Q: The target is a single-strand binding family protein from Eubacteriales. Its site is mostly strand, with aromatic side chains lying among polar and charged ones. How can a helical minibinder cover the rings while satisfying their polar neighbours?

Target sequence: MEITKKQEARVFGIKEAENRKNTIWANISTYEGKTQDGKSKYSSWNTNFVGGAYEKAKMLQEKDVIILTKAKIENTYDKEKEKLYVNLTVFDFEMKEIEAKDDE

Starting binder, 86 residues: STRRERRRTARRFLRIARTLLRLTRRDSFEQLESNVEFLLRELGKGDSTEDELGMYGAMIRNISQNVANEASEESRRELAEFLRQQ

Structure prediction before any mutation:
């Protein structure tokens, strides 16, 4: 399933993969609305940055806010474990713009 | 406080998850180990915002699901034995 509109996300657990070429692992958090109590809800996504996004992701820092512009969500079947795994693959993203950052 | 209690509980779980991931030594756990190490560092600082704690809670739930999915019955038994001896 492809992401067809821009999606804001916050990035955690950034690590260059040792077992795959040109891949950066991360966990991203997406805002999912508020509970009736007014508390914010979040989802967590196991994420890899590949292709052009890999080069951009080298400059990411923990807790950075990004906007996904080209990504897909996939279920991957592992034959040995007979289990499905959900993974987010990012092909491109933008840094979230903050008013003061453009002056640097 | 409730936040302090949740943080201590989260850190205890993350230490257990770290132990389980290291015992299994699978390449597929590289990402999960990185996430666990990040969370232990962040929660150890004790200065997370309420929104950050919400995000970290979602990460912890995701780690919990993935650890259960990745651990073999033997690995879970070994972890339980190791923890009982602590």
């Amino acid at each position: 399933m492809e992401i067809t509109k821009k999606q804001e996300a916050r990035v955690f657990g950034i690590k260059e993969a040792e077992n795959r070429k040109n891949t950066i692992w991360a966990n991203i958090s997406t805002y999912e609305g508020k509970t009736q109590d007014g508390k914010s809800k979040y989802s967590s996504w196991n994420t890899n940055f590949v292709g052009g996004a890999y080069e951009k992701a080298k400059m990411l820092q923990e807790k950075d806010v990004i906007i996904l512009t080209k990504a897909k969500i996939e279920n991957t079947y592992d034959k040995e474990k007979e289990k499905l795994y959900v993974n987010l693959t990012v092909f491109d993203f933008e840094m979230k713009e903050i008013e003061a950052k453009d002056d640097e | 406080s409730t936040r302090r209690e949740r943080r201590r509980t989260a850190r205890r779980f993350l230490r257990i998850a770290r132990t389980l991931l290291r015992l299994t030594r699978r390449d597929s756990f590289e990402q999960l180990e990185s996430n666990v190490e990040f969370l232990l560092r962040e929660l150890g600082k004790g200065d997370s915002t309420e929104d950050e704690l919400g995000m970290y809670g979602a990460m912890i739930r995701n780690i919990s699901q993935n650890v259960a999915n990745e651990a073999s019955e033997e690995s879970r038994r070994e972890l339980a034995e190791f923890l009982r001896q602590q």

A: The starting design, our first parent, approaches mainly with its second and third helices. Every structure and effect here comes from computational prediction, not measurement.

Q: Binder Glu30 lies against target Lys15, Ala17, Glu18 and Trp25, hydrogen bonding to Glu18's backbone despite their like charges. Is Glu30 to Gly a predicted gain, loss or neutral?

A: Neutral. Glycine only grazes Glu18 and Trp25, so the lost contacts may be minor, or offset by relief of repulsion.

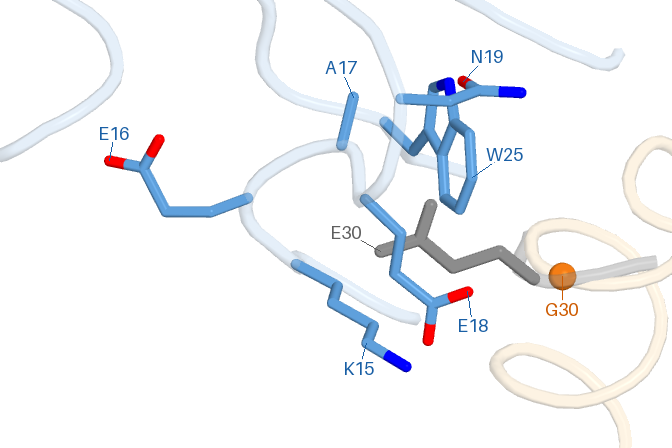
Glu30 to Gly near target Lys15, Glu18 and Trp25, with the old side chain gray, the new orange and target residues blue. Each close-up shows one of several predicted models, with close polar atoms joined by dashes; the text counts only contacts that most of the models share.

Q: Binder Glu42 forms a salt bridge with target Lys63. What is the expected affinity change for Glu42 to Arg?

A: A large decrease. The mutant cannot be placed confidently on the target, plausibly because attraction becomes repulsion.

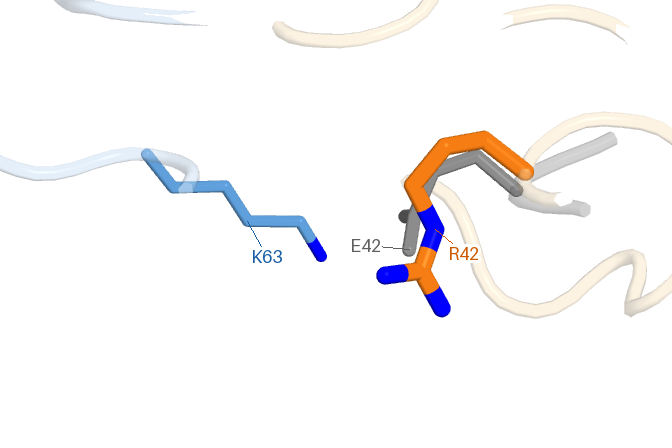
Glu42 to Arg beside target Lys63.

Q: Binder Asn35 brushes target Phe12, Gly13, Ala26, Asn27 and Asn46. Does Asn35 to Phe cost us any predicted binding?

A: No, it gains greatly and becomes the parent. The ring packs against Ala26, Asn27 and Asn46, probably filling space that asparagine leaves open. Even polar residues offer surfaces for a ring to rest on.

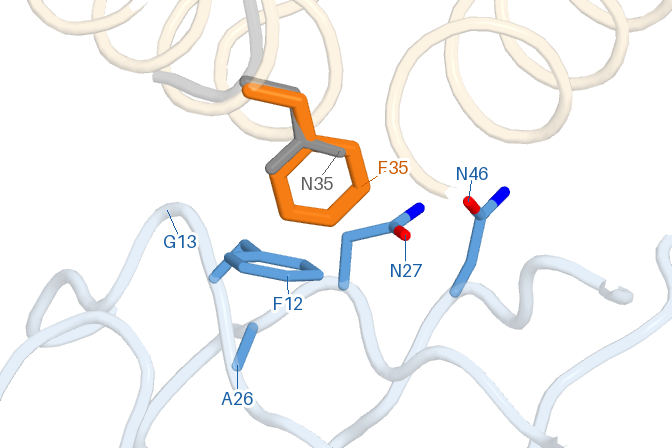
Asn35 to Phe among target Ala26, Asn27 and Asn46.

Q: With that ring on those three target residues, how would you label Phe35 to Gln for predicted binding?

A: A loss. Glutamine hydrogen bonds to target Asn27 and Asn46, while binder Asn62 and Asn66 lose hydrogen bonds to the target. The new bonds apparently cannot replace broad packing.

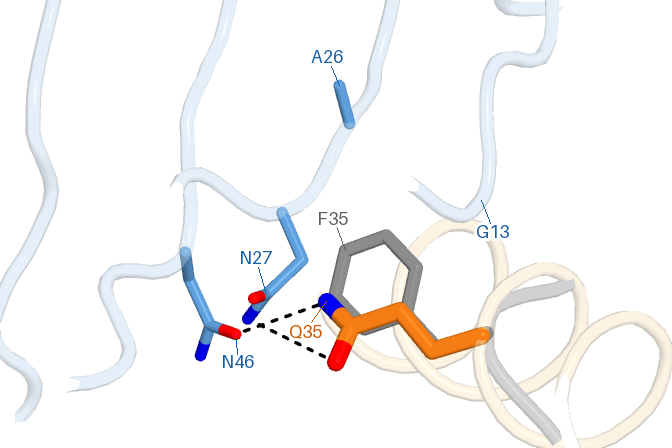
Phe35 to Gln near target Ala26, Asn27 and Asn46.

Q: Binder Glu50 just reaches target Lys39. What affinity change is expected for Glu50 to Pro?

A: None to speak of. Proline makes no lasting contact, suggesting that the glutamate contributes little.

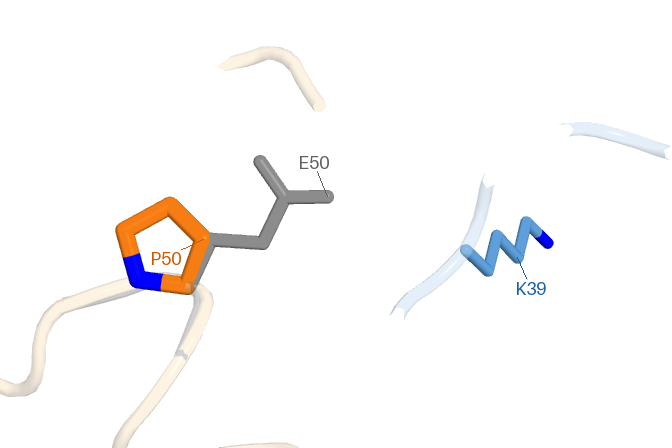
Glu50 to Pro near target Lys39.

Q: Binder Arg41 grazes target Glu62. Does Arg41 to Gln cost anything in the prediction?

A: No, binding holds. Glutamine has no stable target contact; the opposite charges probably meet too loosely to matter.

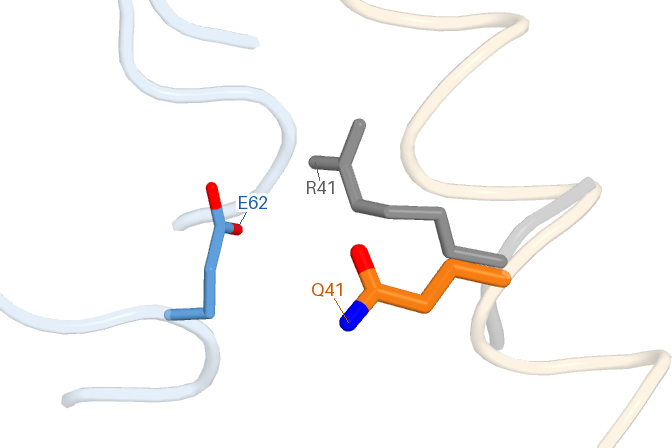
Arg41 to Gln near target Glu62.

Q: Binder Tyr56 rests on target Phe12, and binder Met59 on Phe12 and Asn27. Is Tyr56 to Trp with Met59 to Ile a predicted gain, loss or neutral?

A: A large loss. Both replacements keep the same partners, so the contacts don't explain it. A bulkier ring or branched chain may fit poorly, but neither edit can be singled out.

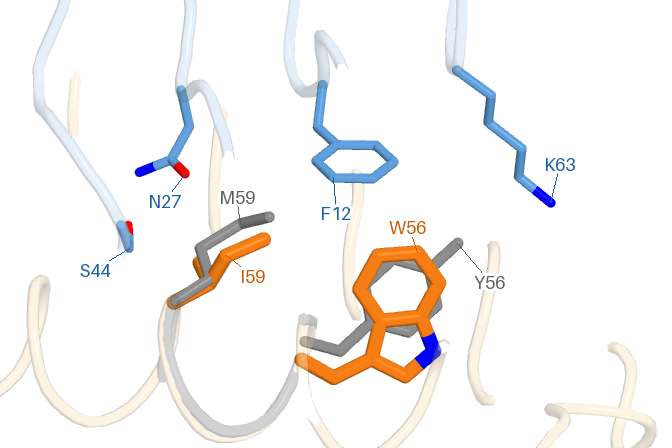
Tyr56 to Trp and Met59 to Ile near target Phe12 and Asn27.

Q: Binder Gln31 leans on target Trp25. What is the expected affinity change for Gln31 to His?

A: Essentially none. Histidine also packs on Trp25, seemingly doing the same job.

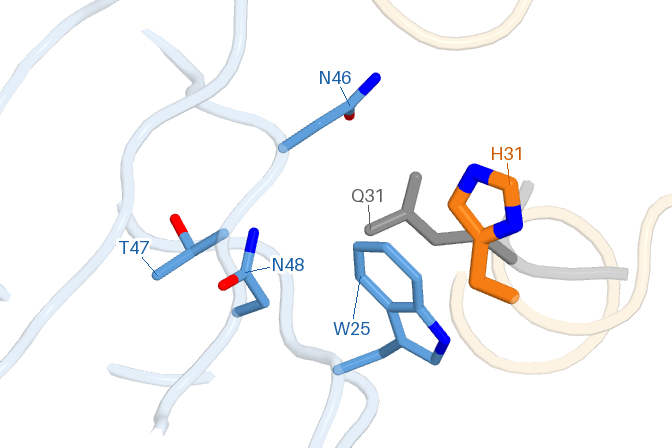
Gln31 to His beside target Trp25.

Q: Back at binder Arg41 and its faint contact with target Glu62, is there a predicted cost to Arg41 to His?

A: No, binding holds. Like glutamine, histidine finds no steady partner, which again suggests a peripheral position.

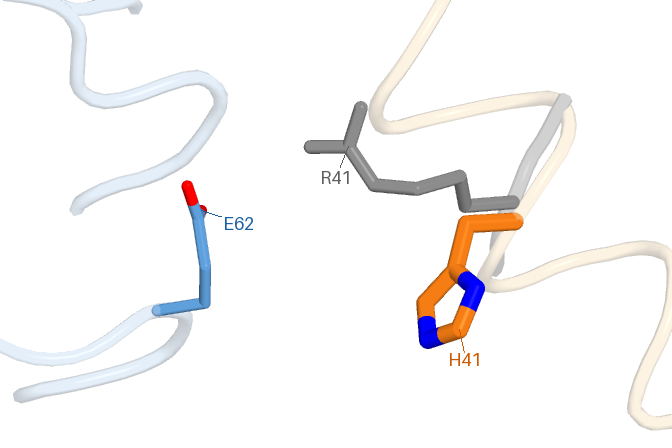
Arg41 to His near target Glu62.

Q: Binder Glu42 still pairs with target Lys63 in the Phe35 parent. What label does the prediction give Glu42 to Arg here?

A: A loss. Arginine sits near Lys63, putting two positive charges where the salt bridge was. That likely explains the decline in both parents.

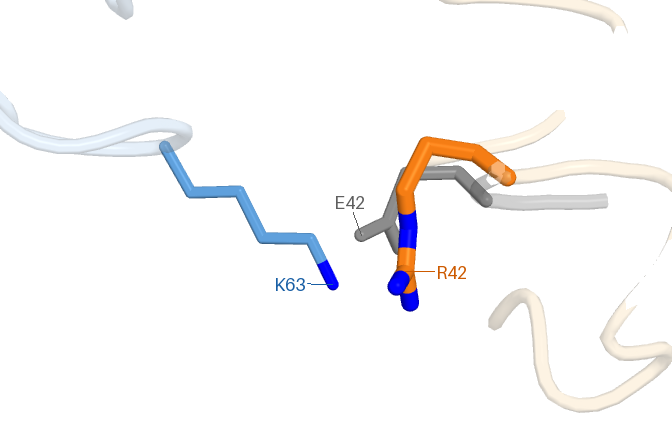
Glu42 to Arg next to target Lys63.

Q: Binder Tyr56 packs against target Phe12. What affinity change is expected for Tyr56 to Val alone?

A: A large decrease. Valine loses steady contact with the target, probably because it is too short to reach Phe12.

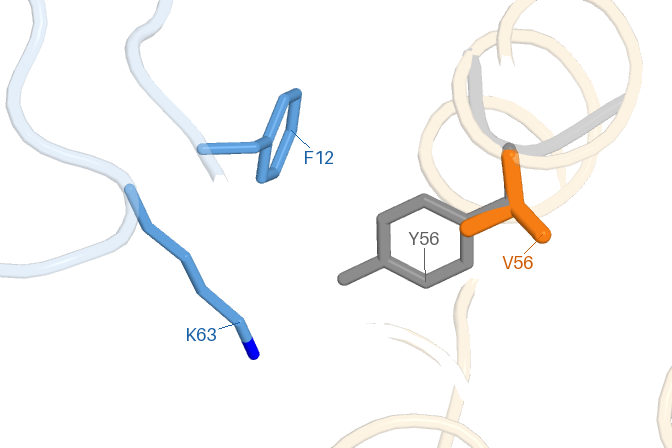
Tyr56 to Val near target Phe12 and Lys63.

Q: Binder Ser34 touches target Lys15, and binder Glu70 touches target Tyr85. Does Ser34 to Tyr with Glu70 to Gln cost predicted binding?

A: No, it gains, and this mutant becomes the parent. Tyr34 spreads across target Gly13, Ile14, Lys15 and Trp25 and hydrogen bonds to Ile14's backbone. Gln70 packs on target Leu84 and bonds to its backbone. Wider coverage and backbone bonds could both help, but the edits' shares are unknown.

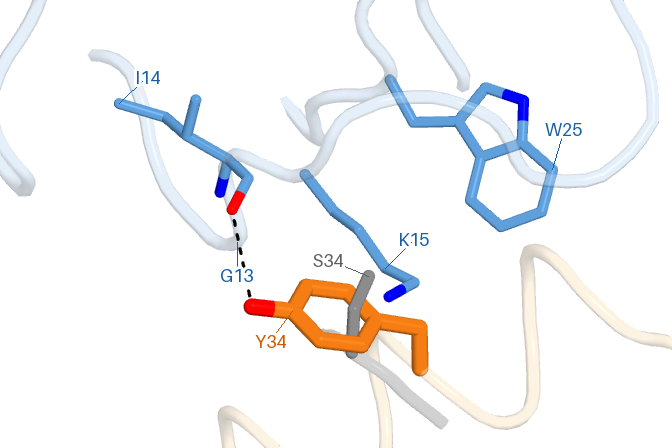
Ser34 to Tyr beside target Gly13, Ile14, Lys15 and Trp25.

Q: Binder Leu14 has no regular target contact, and binder Arg61 skims target Tyr42. Is Leu14 to Arg with Arg61 to Glu a predicted gain, loss or neutral?

A: Neutral. Neither new residue engages the target, so their charges presumably lie too far out to matter.

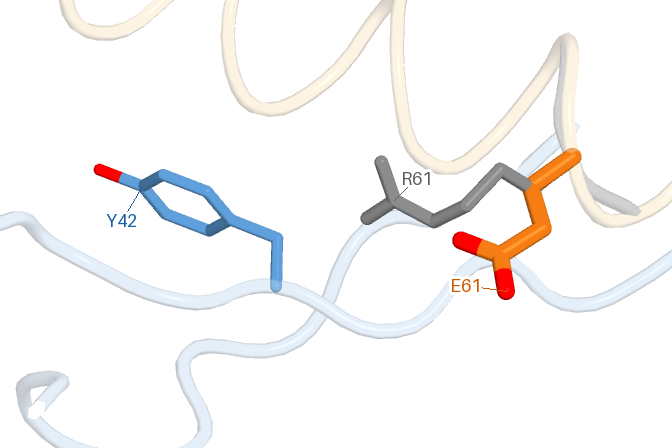
Arg61 to Glu near target Tyr42.

Q: Binder Gly54 makes only slight contact with target Tyr42. What is the expected affinity change for Gly54 to Glu?

A: None of note. Glutamate packs on Tyr42, but binder Asp51 loses its hydrogen bond to that residue and binder Ala58 leaves target Ser43. These changes may cancel.

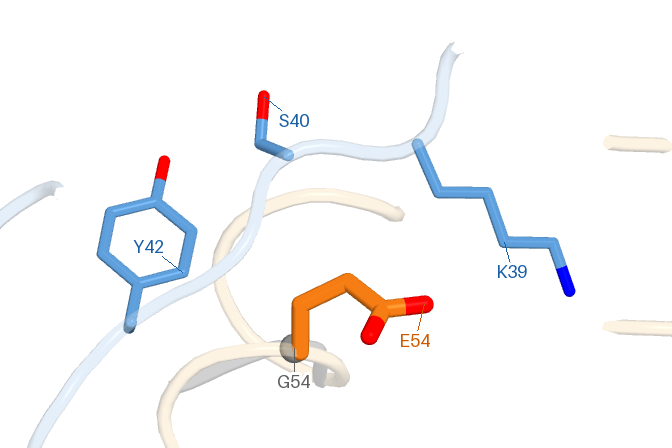
Gly54 to Glu near target Lys39, Ser40 and Tyr42.

Q: In this parent, binder Glu30 sits near the like charge of target Glu18. Does Glu30 to Pro carry a predicted cost?

A: No, binding holds. Proline removes the charge and packs on target Trp25, while binder Gln31 loses a hydrogen bond to target Thr47's backbone. As with glycine, the glutamate appears dispensable.

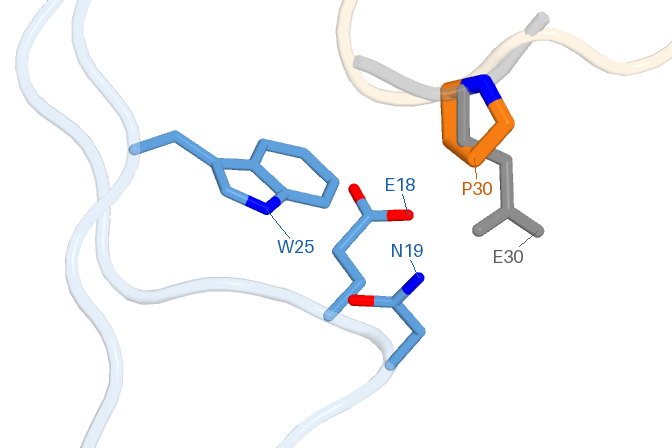
Glu30 to Pro near target Glu18, Asn19 and Trp25.

Q: Binder Asn62 packs on target Ser44 and hydrogen bonds to target Asn46. How would you label Asn62 to Pro for predicted binding?

A: A large loss. Proline hardly reaches either partner. It cannot make that hydrogen bond, and lacking a backbone NH, it may also distort the third helix.

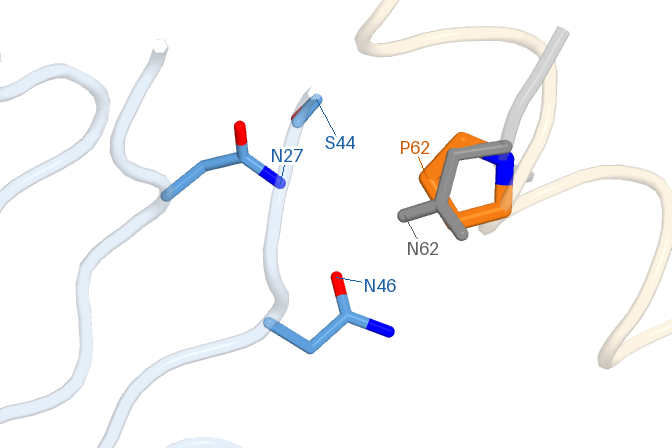
Asn62 to Pro near target Asn27, Ser44 and Asn46.

Q: Binder Phe35 covers target Ala26, Asn27 and Asn46, while binder Ser64 has no steady contact. What affinity change is expected for Phe35 to Met with Ser64 to Met?

A: A large decrease. Met35 keeps Asn27 and picks up target Gly13 but gives up packing on Ala26 and Asn46; Met64 stays clear of the target. Losing the ring is a plausible cause, consistent with the glutamine mutant, though Met64 could contribute.

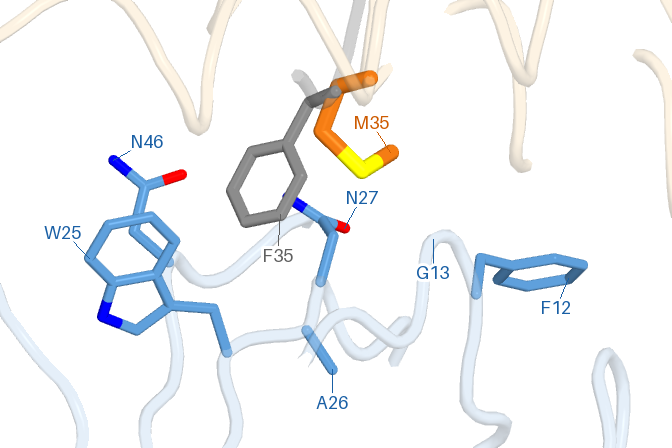
Phe35 to Met among target Gly13, Ala26, Asn27 and Asn46.

Q: Binder Glu50 now has no lasting contact, and binder Gly54 grazes target Tyr42. Does Glu50 to Asp with Gly54 to Glu cost any predicted binding?

A: No, it holds. Asp50 stays unengaged and Glu54 packs on Tyr42. Binder Asp51 gains a hydrogen bond to target Ser40 while Ala58 again leaves Ser43, apparently another even trade.

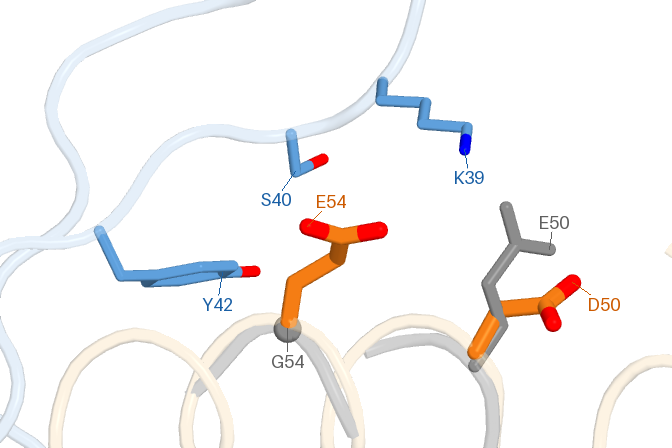
Glu50 to Asp and Gly54 to Glu near target Lys39, Ser40 and Tyr42.

Q: Which design is best overall?

A: The parent carrying Asn35 to Phe, Ser34 to Tyr and Glu70 to Gln. Its interface is confidently modelled, and it is predicted to bind far better than the start.

Final sequence: STRRERRRTARRFLRIARTLLRLTRRDSFEQLEYFVEFLLRELGKGDSTEDELGMYGAMIRNISQNVANQASEESRRELAEFLRQQ

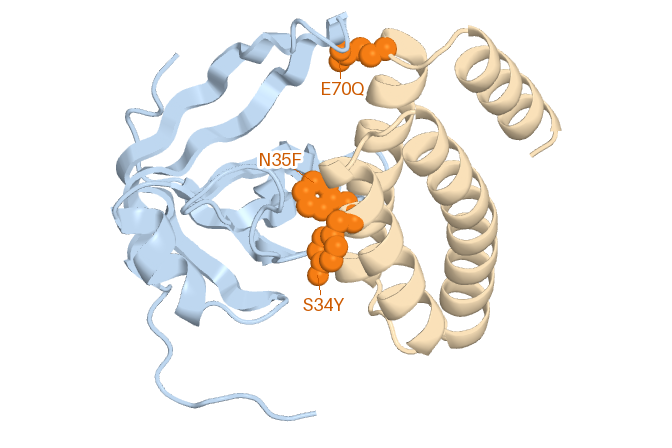
The final complex, with the target pale blue, the binder pale orange and side chains that differ from the start as orange spheres.

Q: What does this target want from a binder?

A: The predictions favor phenylalanine at binder position 35, against target Ala26, Asn27 and Asn46, and tyrosine at 56, against target Phe12. Binder Phe38, Met55 and Met59 also surround Phe12, though none is varied alone. Glutamate suits position 42, opposite target Lys63, and asparagine suits 62, bonding to target Asn46. Binder Tyr34 and Gln70 are favored as a pair, each reaching target backbone.

The predictions disfavor arginine at 42, proline at 62, valine at 56, glutamine at 35, and the combinations Trp56 with Ile59 and Met35 with Met64. Binder positions 14, 30, 31, 41, 50, 54 and 61 tolerate the edits tried, with no clear predicted gain.